User: A phenylalanine sits on a helix of my target, a PIN domain-containing protein from Gammaproteobacteria. How does this 64-residue minibinder meet it?

Target: MNWFVDTSALVKLYHQEIGTNNFVNSLHQQDNLVITITDISIIECHSALMKRVRIGEMSLKNVREALTLFEQEIEKFHLVEVDVFAKEFAKHLLNKIAHQRNLATLDAMQLATAILSHQTKTIDYFVACDNRLLNFAKQYFKTFNPEIESI

Starting binder: MTKKEIKKIIIKEARKILQPILMKELKKALKKLDDGDDDKYFKILLKYYQQYQKGMKNVKKLLQ

The predicted pose of the binder on its target:
């Protein structure tokens, strides 16, 4: 079982919030689960957790502890590089839809990387909590939003 | 430096060599393509992506 996990879901493993219990329970029910993330997911996870300090949801001490744990756990993930081919494909995705639909640059890079990675190692689920990203991802993958469902 | 660290450096340098070469050929192939043919676009992209993946796999085998 291989899940491509977007940052919107990944942060739930390091901060108790909506969907955390459901996501963790769904994880534990999988045998031999591989979690796939990208190299930009590392930067995004730092940014997303620090946002919780700015909005008063976590103390700076708690975020530093969460980030220390996250950095230690990176070795357990299947880490995929957002390479020049993924960037070229992301540009194609944005040009195809940019004038009529809103897809953020980082979301396009994540989606392009997932689609290319899928060609060498099958992705069973694209896991995210952002509805705009999920609407694009559904065209290529089965999706899982731990805020609203279980698998 | 350890043997593991040397292998990581060699793999990193191989990426620096292969990516520009294959990207140049990909862009050359894409210039011939009419706009809006997504199936042909993706097939061409996959061709060069797979050559890159195969090249990197061969480099990793040589370092075993």
């Amino acid at each position: 079982m291989n899940w491509f996990v977007d940052t919107s879901a990944l942060v739930k493993l390091y901060h108790q919030e909506i969907g955390t219990n459901n996501f963790v329970n769904s994880l534990h029910q999988q045998d031999n689960l591989v979690i796939t993330i990208t190299d930009i997911s590392i930067i995004e996870c730092h940014s997303a957790l620090m946002k919780r300090v700015r909005i008063g949801e976590m103390s700076l001490k708690n975020v530093r502890e969460a980030l220390t744990l996250f950095e230690q756990e990176i070795e357990k993930f299947h880490l995929v590089e957002v390479d020049v081919f993924a960037k070229e494909f992301a540009k194609h995705l944005l040009n195809k839809i940019a004038h009529q639909r809103n897809l953020a640059t980082l979301d396009a890079m994540q989606l392009a990387t997932a689609i290319l990675s899928h060609q060498t190692k099958t992705i069973d689920y694209f896991v995210a909590c952002d509805n705009r990203l999920l609407n694009f991802a559904k065209q290529y993958f089965k999706t899982f939003n731990p805020e609203i469902e279980s698998i | 430096m350890t043997k593991k660290e040397i292998k990581k450096i060699i793999i990193k340098e191989a990426r620096k060599i292969l990516q520009p070469i294959l990207m140049k050929e990909l862009k050359k192939a894409l210039k011939k393509l009419d706009d809006g043919d997504d199936d042909k676009y993706f097939k061409i992209l996959l061709k060069y992506y797979q050559q890159y993946q195969k090249g990197m796999k061969n480099v990793k085998k040589l370092l075993q």

Reply: That is target F85, surrounded by L22 and L26 from the binder's first helix and Y49 and Y52 from its second. Nearby, binder F42 and L45 lie against a hydrophobic patch formed by target F89, I115 and L116. At the edges, binder R15 forms a salt bridge with target E81, and binder D38 with target K96. All structures and binding outcomes here are computed, with nothing measured in a lab.

User: The first candidate is L45Y. Binder L45 rests against target F89 and L116. What does a tyrosine do there?

Reply: Predicted affinity is about the same, so the start remains the running best. Y45 keeps both contacts, reaches target F85 and E88, and hydrogen-bonds to the backbone of F85 and F89. The ring seems to fit, but the cost of burying its hydroxyl may cancel the added contact.

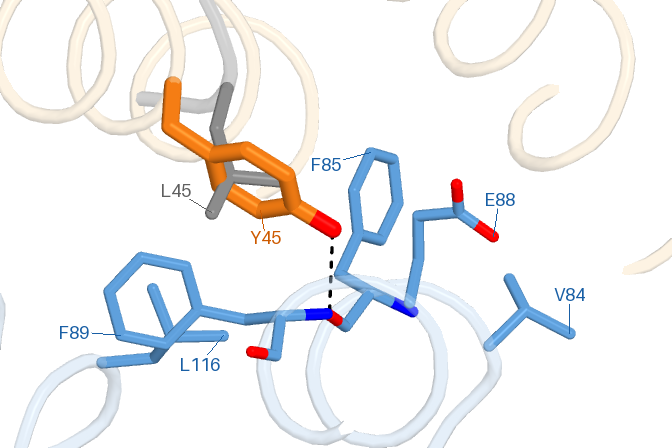
L45Y near target F85, E88, F89 and L116, with the old side chain gray, the new one orange and target residues blue. Dashes in these pictures mark polar contacts in a single prediction; the text follows the consensus of the predictions, so the two can differ.

User: What about L26I with Y52V? Both original residues touch target F85.

Reply: The pair is expected to hurt badly, and the model cannot place the binder with confidence. Both replacements branch close to the backbone, which suits helices less well, and valine is much shorter than tyrosine. The enclosure around F85 may open up, though the blame cannot be divided between them.

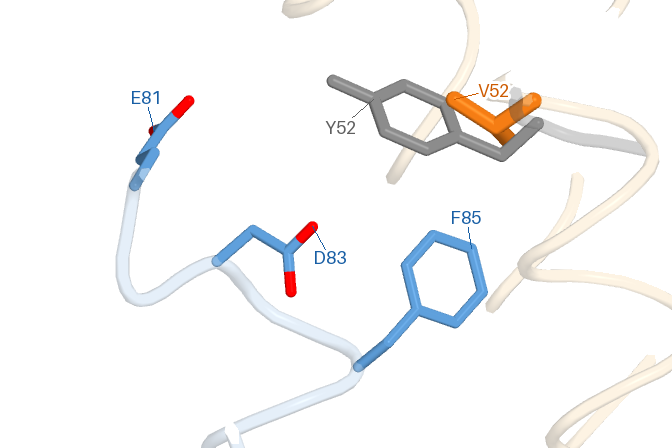
Y52V beside target E81, D83 and F85.

User: And L45N, at the leucine touching target F89 and L116?

Reply: That is a predicted loss. N45 keeps F89 but not L116. Contacts appear elsewhere, including binder Y41 hydrogen-bonding to target E88, without making up the difference. A small polar amide is probably a poor partner for this greasy patch.

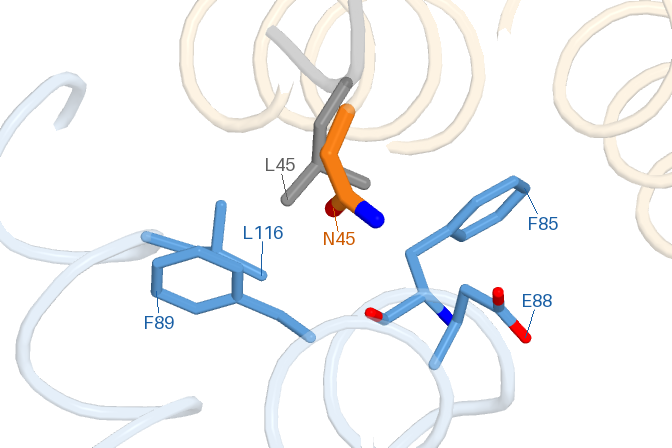
L45N with target F85, F89 and L116.

User: How about K8Q with Y49W? Binder K8 has no lasting contact with the target, while Y49 lies against F85 and L116.

Reply: This candidate is expected to help and becomes the running best, carrying both mutations forward. W49 keeps those contacts, adds target S117 and hydrogen-bonds to D83. Binder F42 also reaches L116, and Y52 reaches D83. Tryptophan offers a broad ring with an NH donor, and Q8 stays off the target, so W49 is the likelier cause, although it is not tested alone.

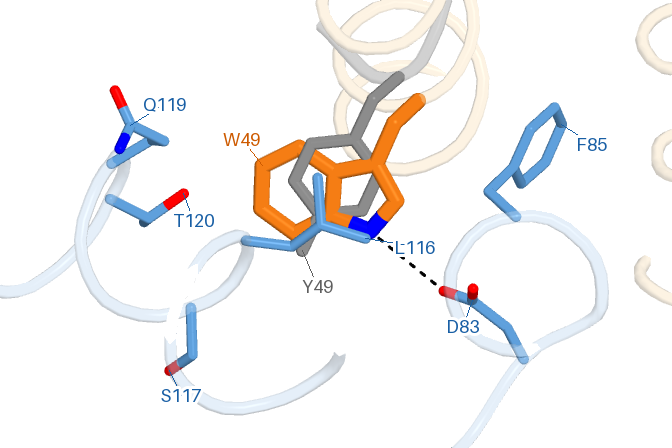
Y49W among target D83, F85, L116 and S117.

User: In that design, binder L45 touches target F85 and F89. How does L45M fare?

Reply: It is computed to be unfavorable. M45 keeps both and adds E88, but binder Y41 loses its hydrogen bond to the backbone of target E88, and F42 loses L116. Methionine's longer, flexible chain may unsettle its neighbors, so being hydrophobic appears insufficient here.

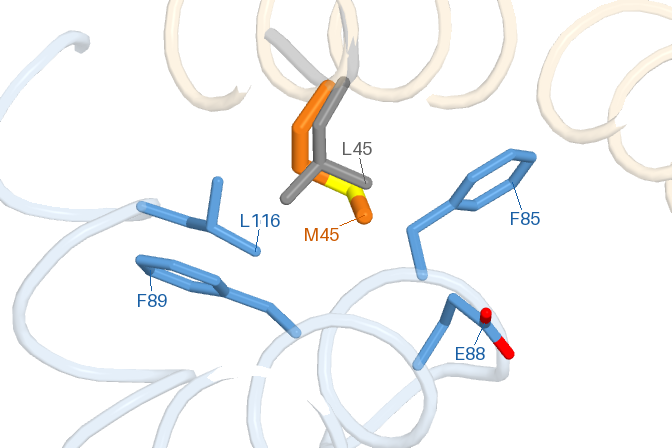
L45M with target F85, E88 and F89.

User: What does N58E do? Binder N58 makes no regular contact with the target.

Reply: Predicted binding is essentially unchanged, and the running best stays. E58 is also clear of the target, so the new charge presumably has little to interact with.

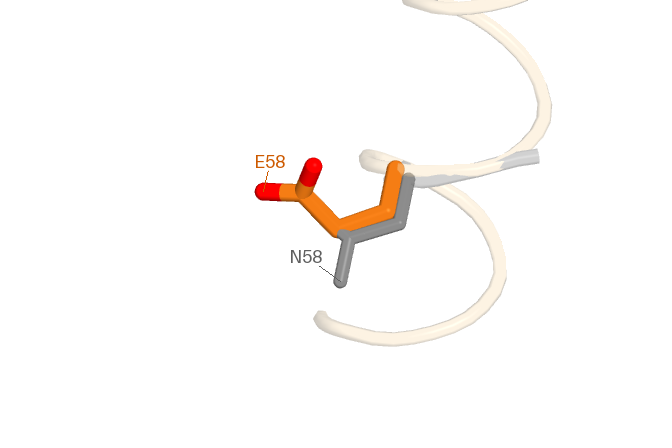
N58E, with no target residue close enough to be drawn.

User: Take K27P with L46R. Binder K27 only grazes target E88, and L46 rests against Q119.

Reply: The binder is far less likely to bind, by the model, and no reliable arrangement of the complex emerges. Proline lacks the backbone NH that a helix needs, while arginine puts a charge beside the hydrophobic patch. Either could be responsible.

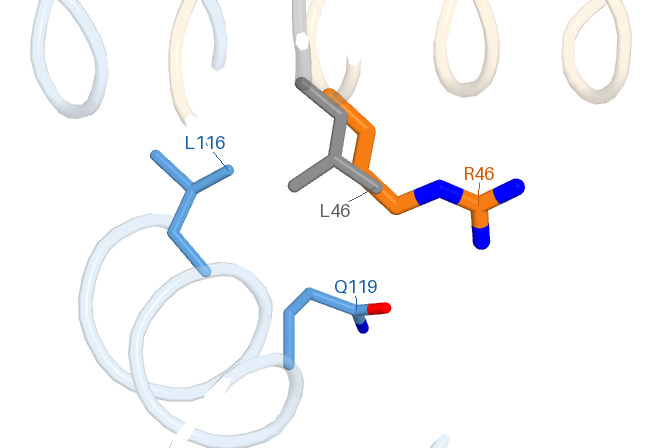
L46R near target L116 and Q119.

User: Binder Y52 now hydrogen-bonds to target E81 and touches D83 and F85. What happens with Y52F?

Reply: Predicted affinity is lower. F52 retains only the F85 contact. Since the mutation removes just the hydroxyl, that group probably matters as a link to the site's acidic edge.

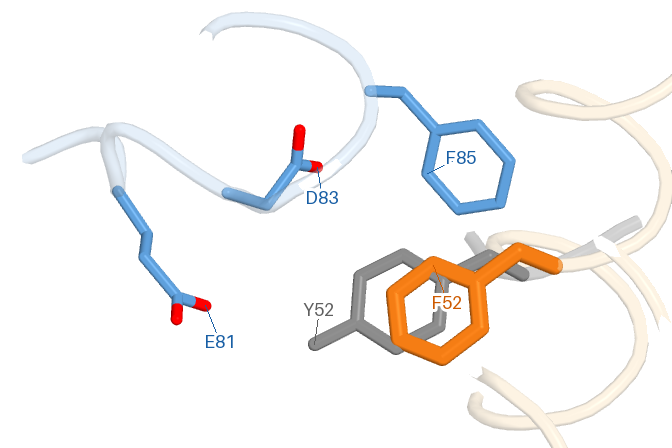
Y52F beside target E81, D83 and F85.

User: And Y48P with W49Y? Binder Y48 brushes target F85, while W49 hydrogen-bonds to D83 and touches F85, L116 and S117.

Reply: Together they are expected to hurt. P48 contacts F85. Y49 keeps F85 and L116 and hydrogen-bonds to the L116 backbone, but gives up D83 and S117. Those losses, a proline straining the second helix, or both could explain it.

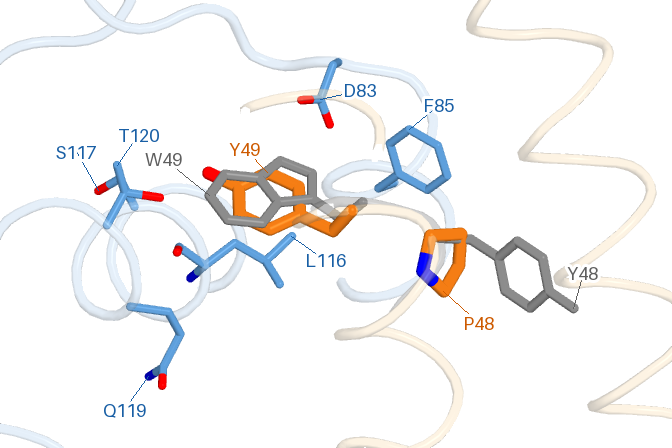
W49Y and Y48P with target D83, F85, L116 and S117.

User: What about Y52T, replacing the tyrosine that reaches target E81, D83 and F85?

Reply: The model computes it to be unfavorable. T52 touches only F85. Binder L45 shifts from F85 toward E88 and L116, L22 loses F85, and F42 loses L116. Taken with Y52F, this suggests the position needs both a hydroxyl and a ring long enough to deliver it to E81.

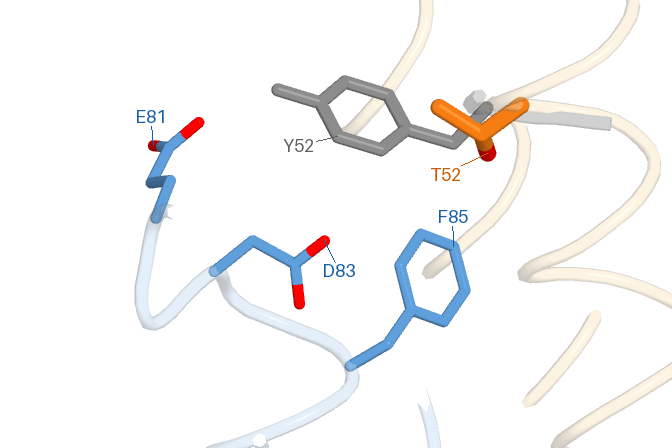
Y52T near target E81, D83 and F85.

User: Binder R15 forms a salt bridge with target E81. How does R15K compare?

Reply: It brings a predicted gain and joins the running best. K15 makes the same salt bridge, so the contacts do not explain the improvement.

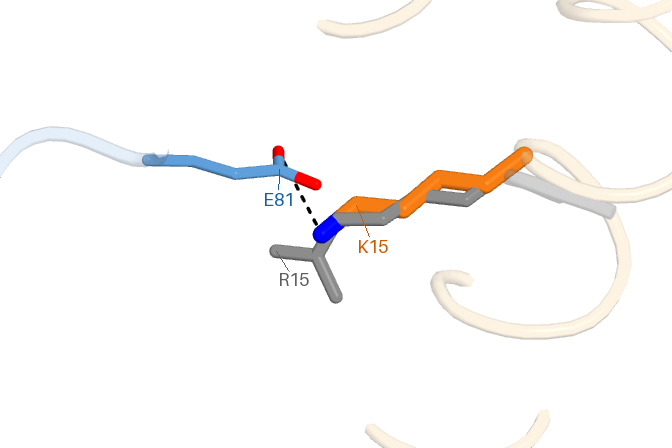
R15K opposite target E81.

User: What about Y48K with W49Y? Here binder Y48 lies against target F85, and W49 touches F85 and L116 and hydrogen-bonds to D83.

Reply: This candidate is less likely to bind, by the model. K48 hardly reaches F85, and Y49 keeps F85 and L116 without the D83 bond. Binder L26 also loses F85, and Y52 loses D83. Both candidates that restore Y49 fall behind, which fits a preference for tryptophan, but each also alters position 48.

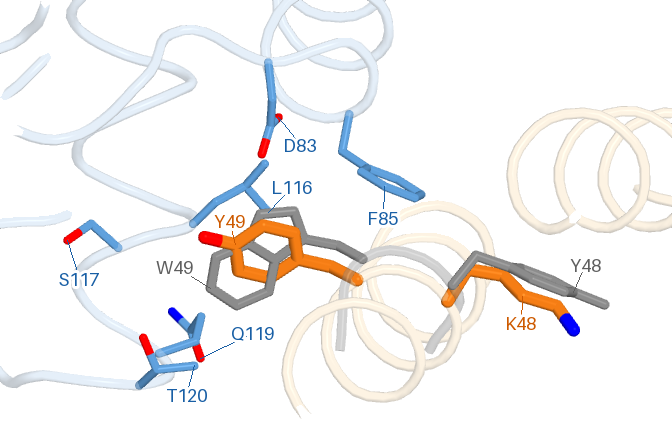
W49Y and Y48K with target D83, F85 and L116.

User: And Q50L? Binder Q50 has no consistent contact with the target.

Reply: Predicted affinity is higher, and L50 is carried into the running best. It only skims target T120, but neighboring W49 now rests against T120 too. Leucine may extend the hydrophobic rim and help seat the tryptophan, or simply favor the helix.

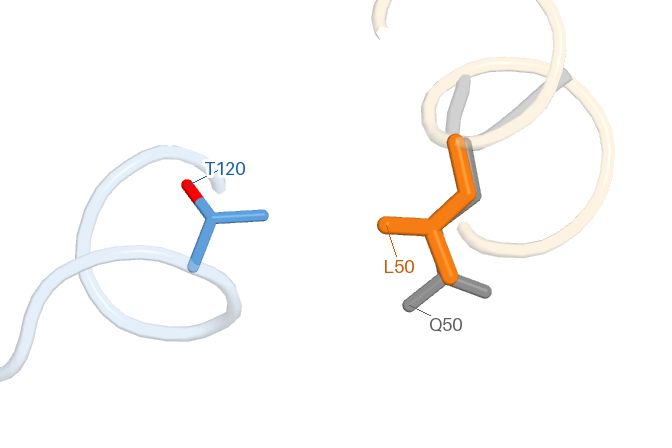
Q50L near target T120.

User: Binder K27 lightly touches target E88. What does K27S do?

Reply: It is computed to be roughly neutral and is not kept. S27 has no sustained contact with the target, suggesting that the lysine's glancing approach to E88 contributes little.

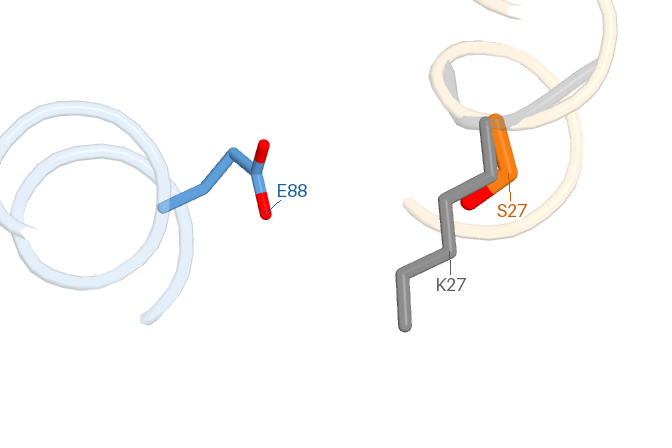
K27S with target E88.

User: How about L22A with L45V? Binder L22 touches target F85, and L45 touches F85 and F89.

Reply: That is a large predicted loss. Both smaller residues still meet F85, but V45 misses F89. Binder F42 loses L116, Y48 loses F85 and Y52 loses its E81 bond, while L30 and Y41 make new contacts with target E88. Shrinking both side chains probably loosens the core of the interface, though their separate effects are unknown.

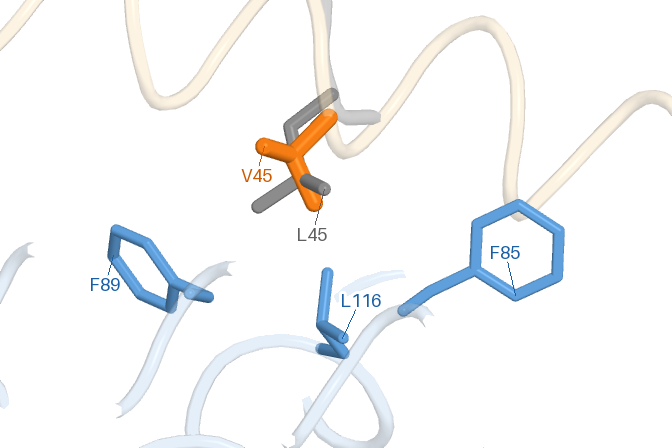
L45V with target F85, F89 and L116.

User: Consider M23K with Y41F. Binder M23 lies against target V84 and F85, while Y41 touches F89 and H92 and hydrogen-bonds to the E88 backbone.

Reply: Predicted affinity hardly moves, so neither is adopted. K23 keeps only V84, and F41 keeps F89 and H92 without the hydrogen bond. Binder K15 presses closer against target E81, and Q19 gains hydrogen bonds to E81 and the V84 backbone. These may offset the losses, or the lost contacts may matter little.

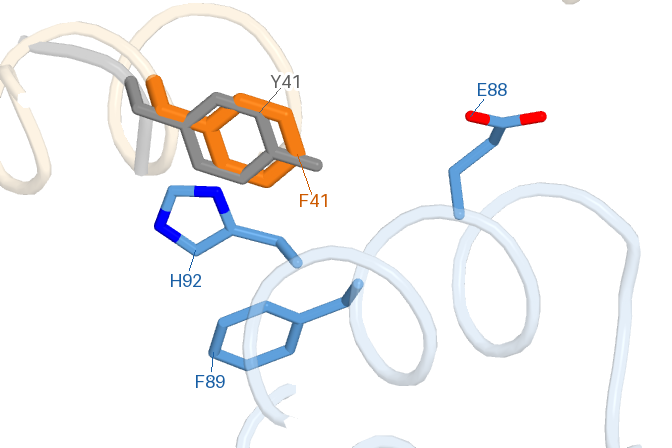
Y41F beside target E88, F89 and H92.

User: And K27R, at the lysine grazing target E88?

Reply: The model expects no real change, and K27 stays. R27 makes similarly faint contact with E88. With serine also neutral, this position probably lies too far toward the edge for its charge to count.

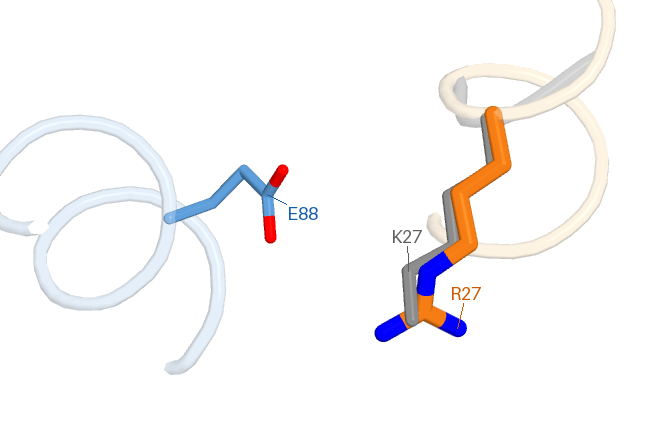
K27R with target E88.

User: Which design is best overall?

Reply: The one carrying K8Q, R15K, Y49W and Q50L. Its predicted affinity is much higher than the start's, and the model is confident in its interface.

Final binder: MTKKEIKQIIIKEAKKILQPILMKELKKALKKLDDGDDDKYFKILLKYWLQYQKGMKNVKKLLQ

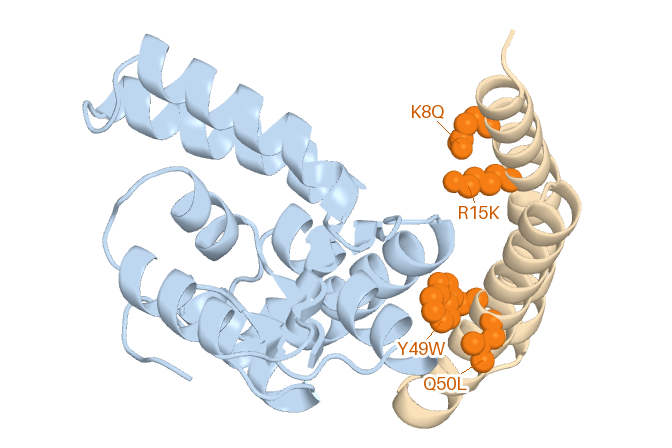
The whole final complex, with the target pale blue, the binder pale orange and side chains that differ from the start as orange spheres.

User: So what does this target want from a binder?

Reply: The predictions favor a close hydrophobic enclosure around target F85, supplied by binder L22, M23, L26, L45, Y48, W49 and Y52. Beside it, binder Y41, F42 and L45 cover F89, with F42 extending to I115 and L116. Position 45 is selective: leucine and tyrosine do about equally well, while asparagine and methionine fall short.

Toward the target's acidic edge, the model favors aromatic residues that also donate hydrogen bonds: tryptophan at binder position 49 for D83, and tyrosine at 52 for E81. It prefers lysine to arginine at 15, opposite E81, and leucine to glutamine at 50, near T120. Binder D38 pairs with target H92 and K96, but its importance is untested. Positions 27 and 58 tolerate the lone substitutions tried.

The predictions argue against removing the hydroxyl or ring at 52. With less certainty, because the mutations come in pairs, they also argue against shrinking the side chains around F85, placing a charge at 46 or putting proline in either helix.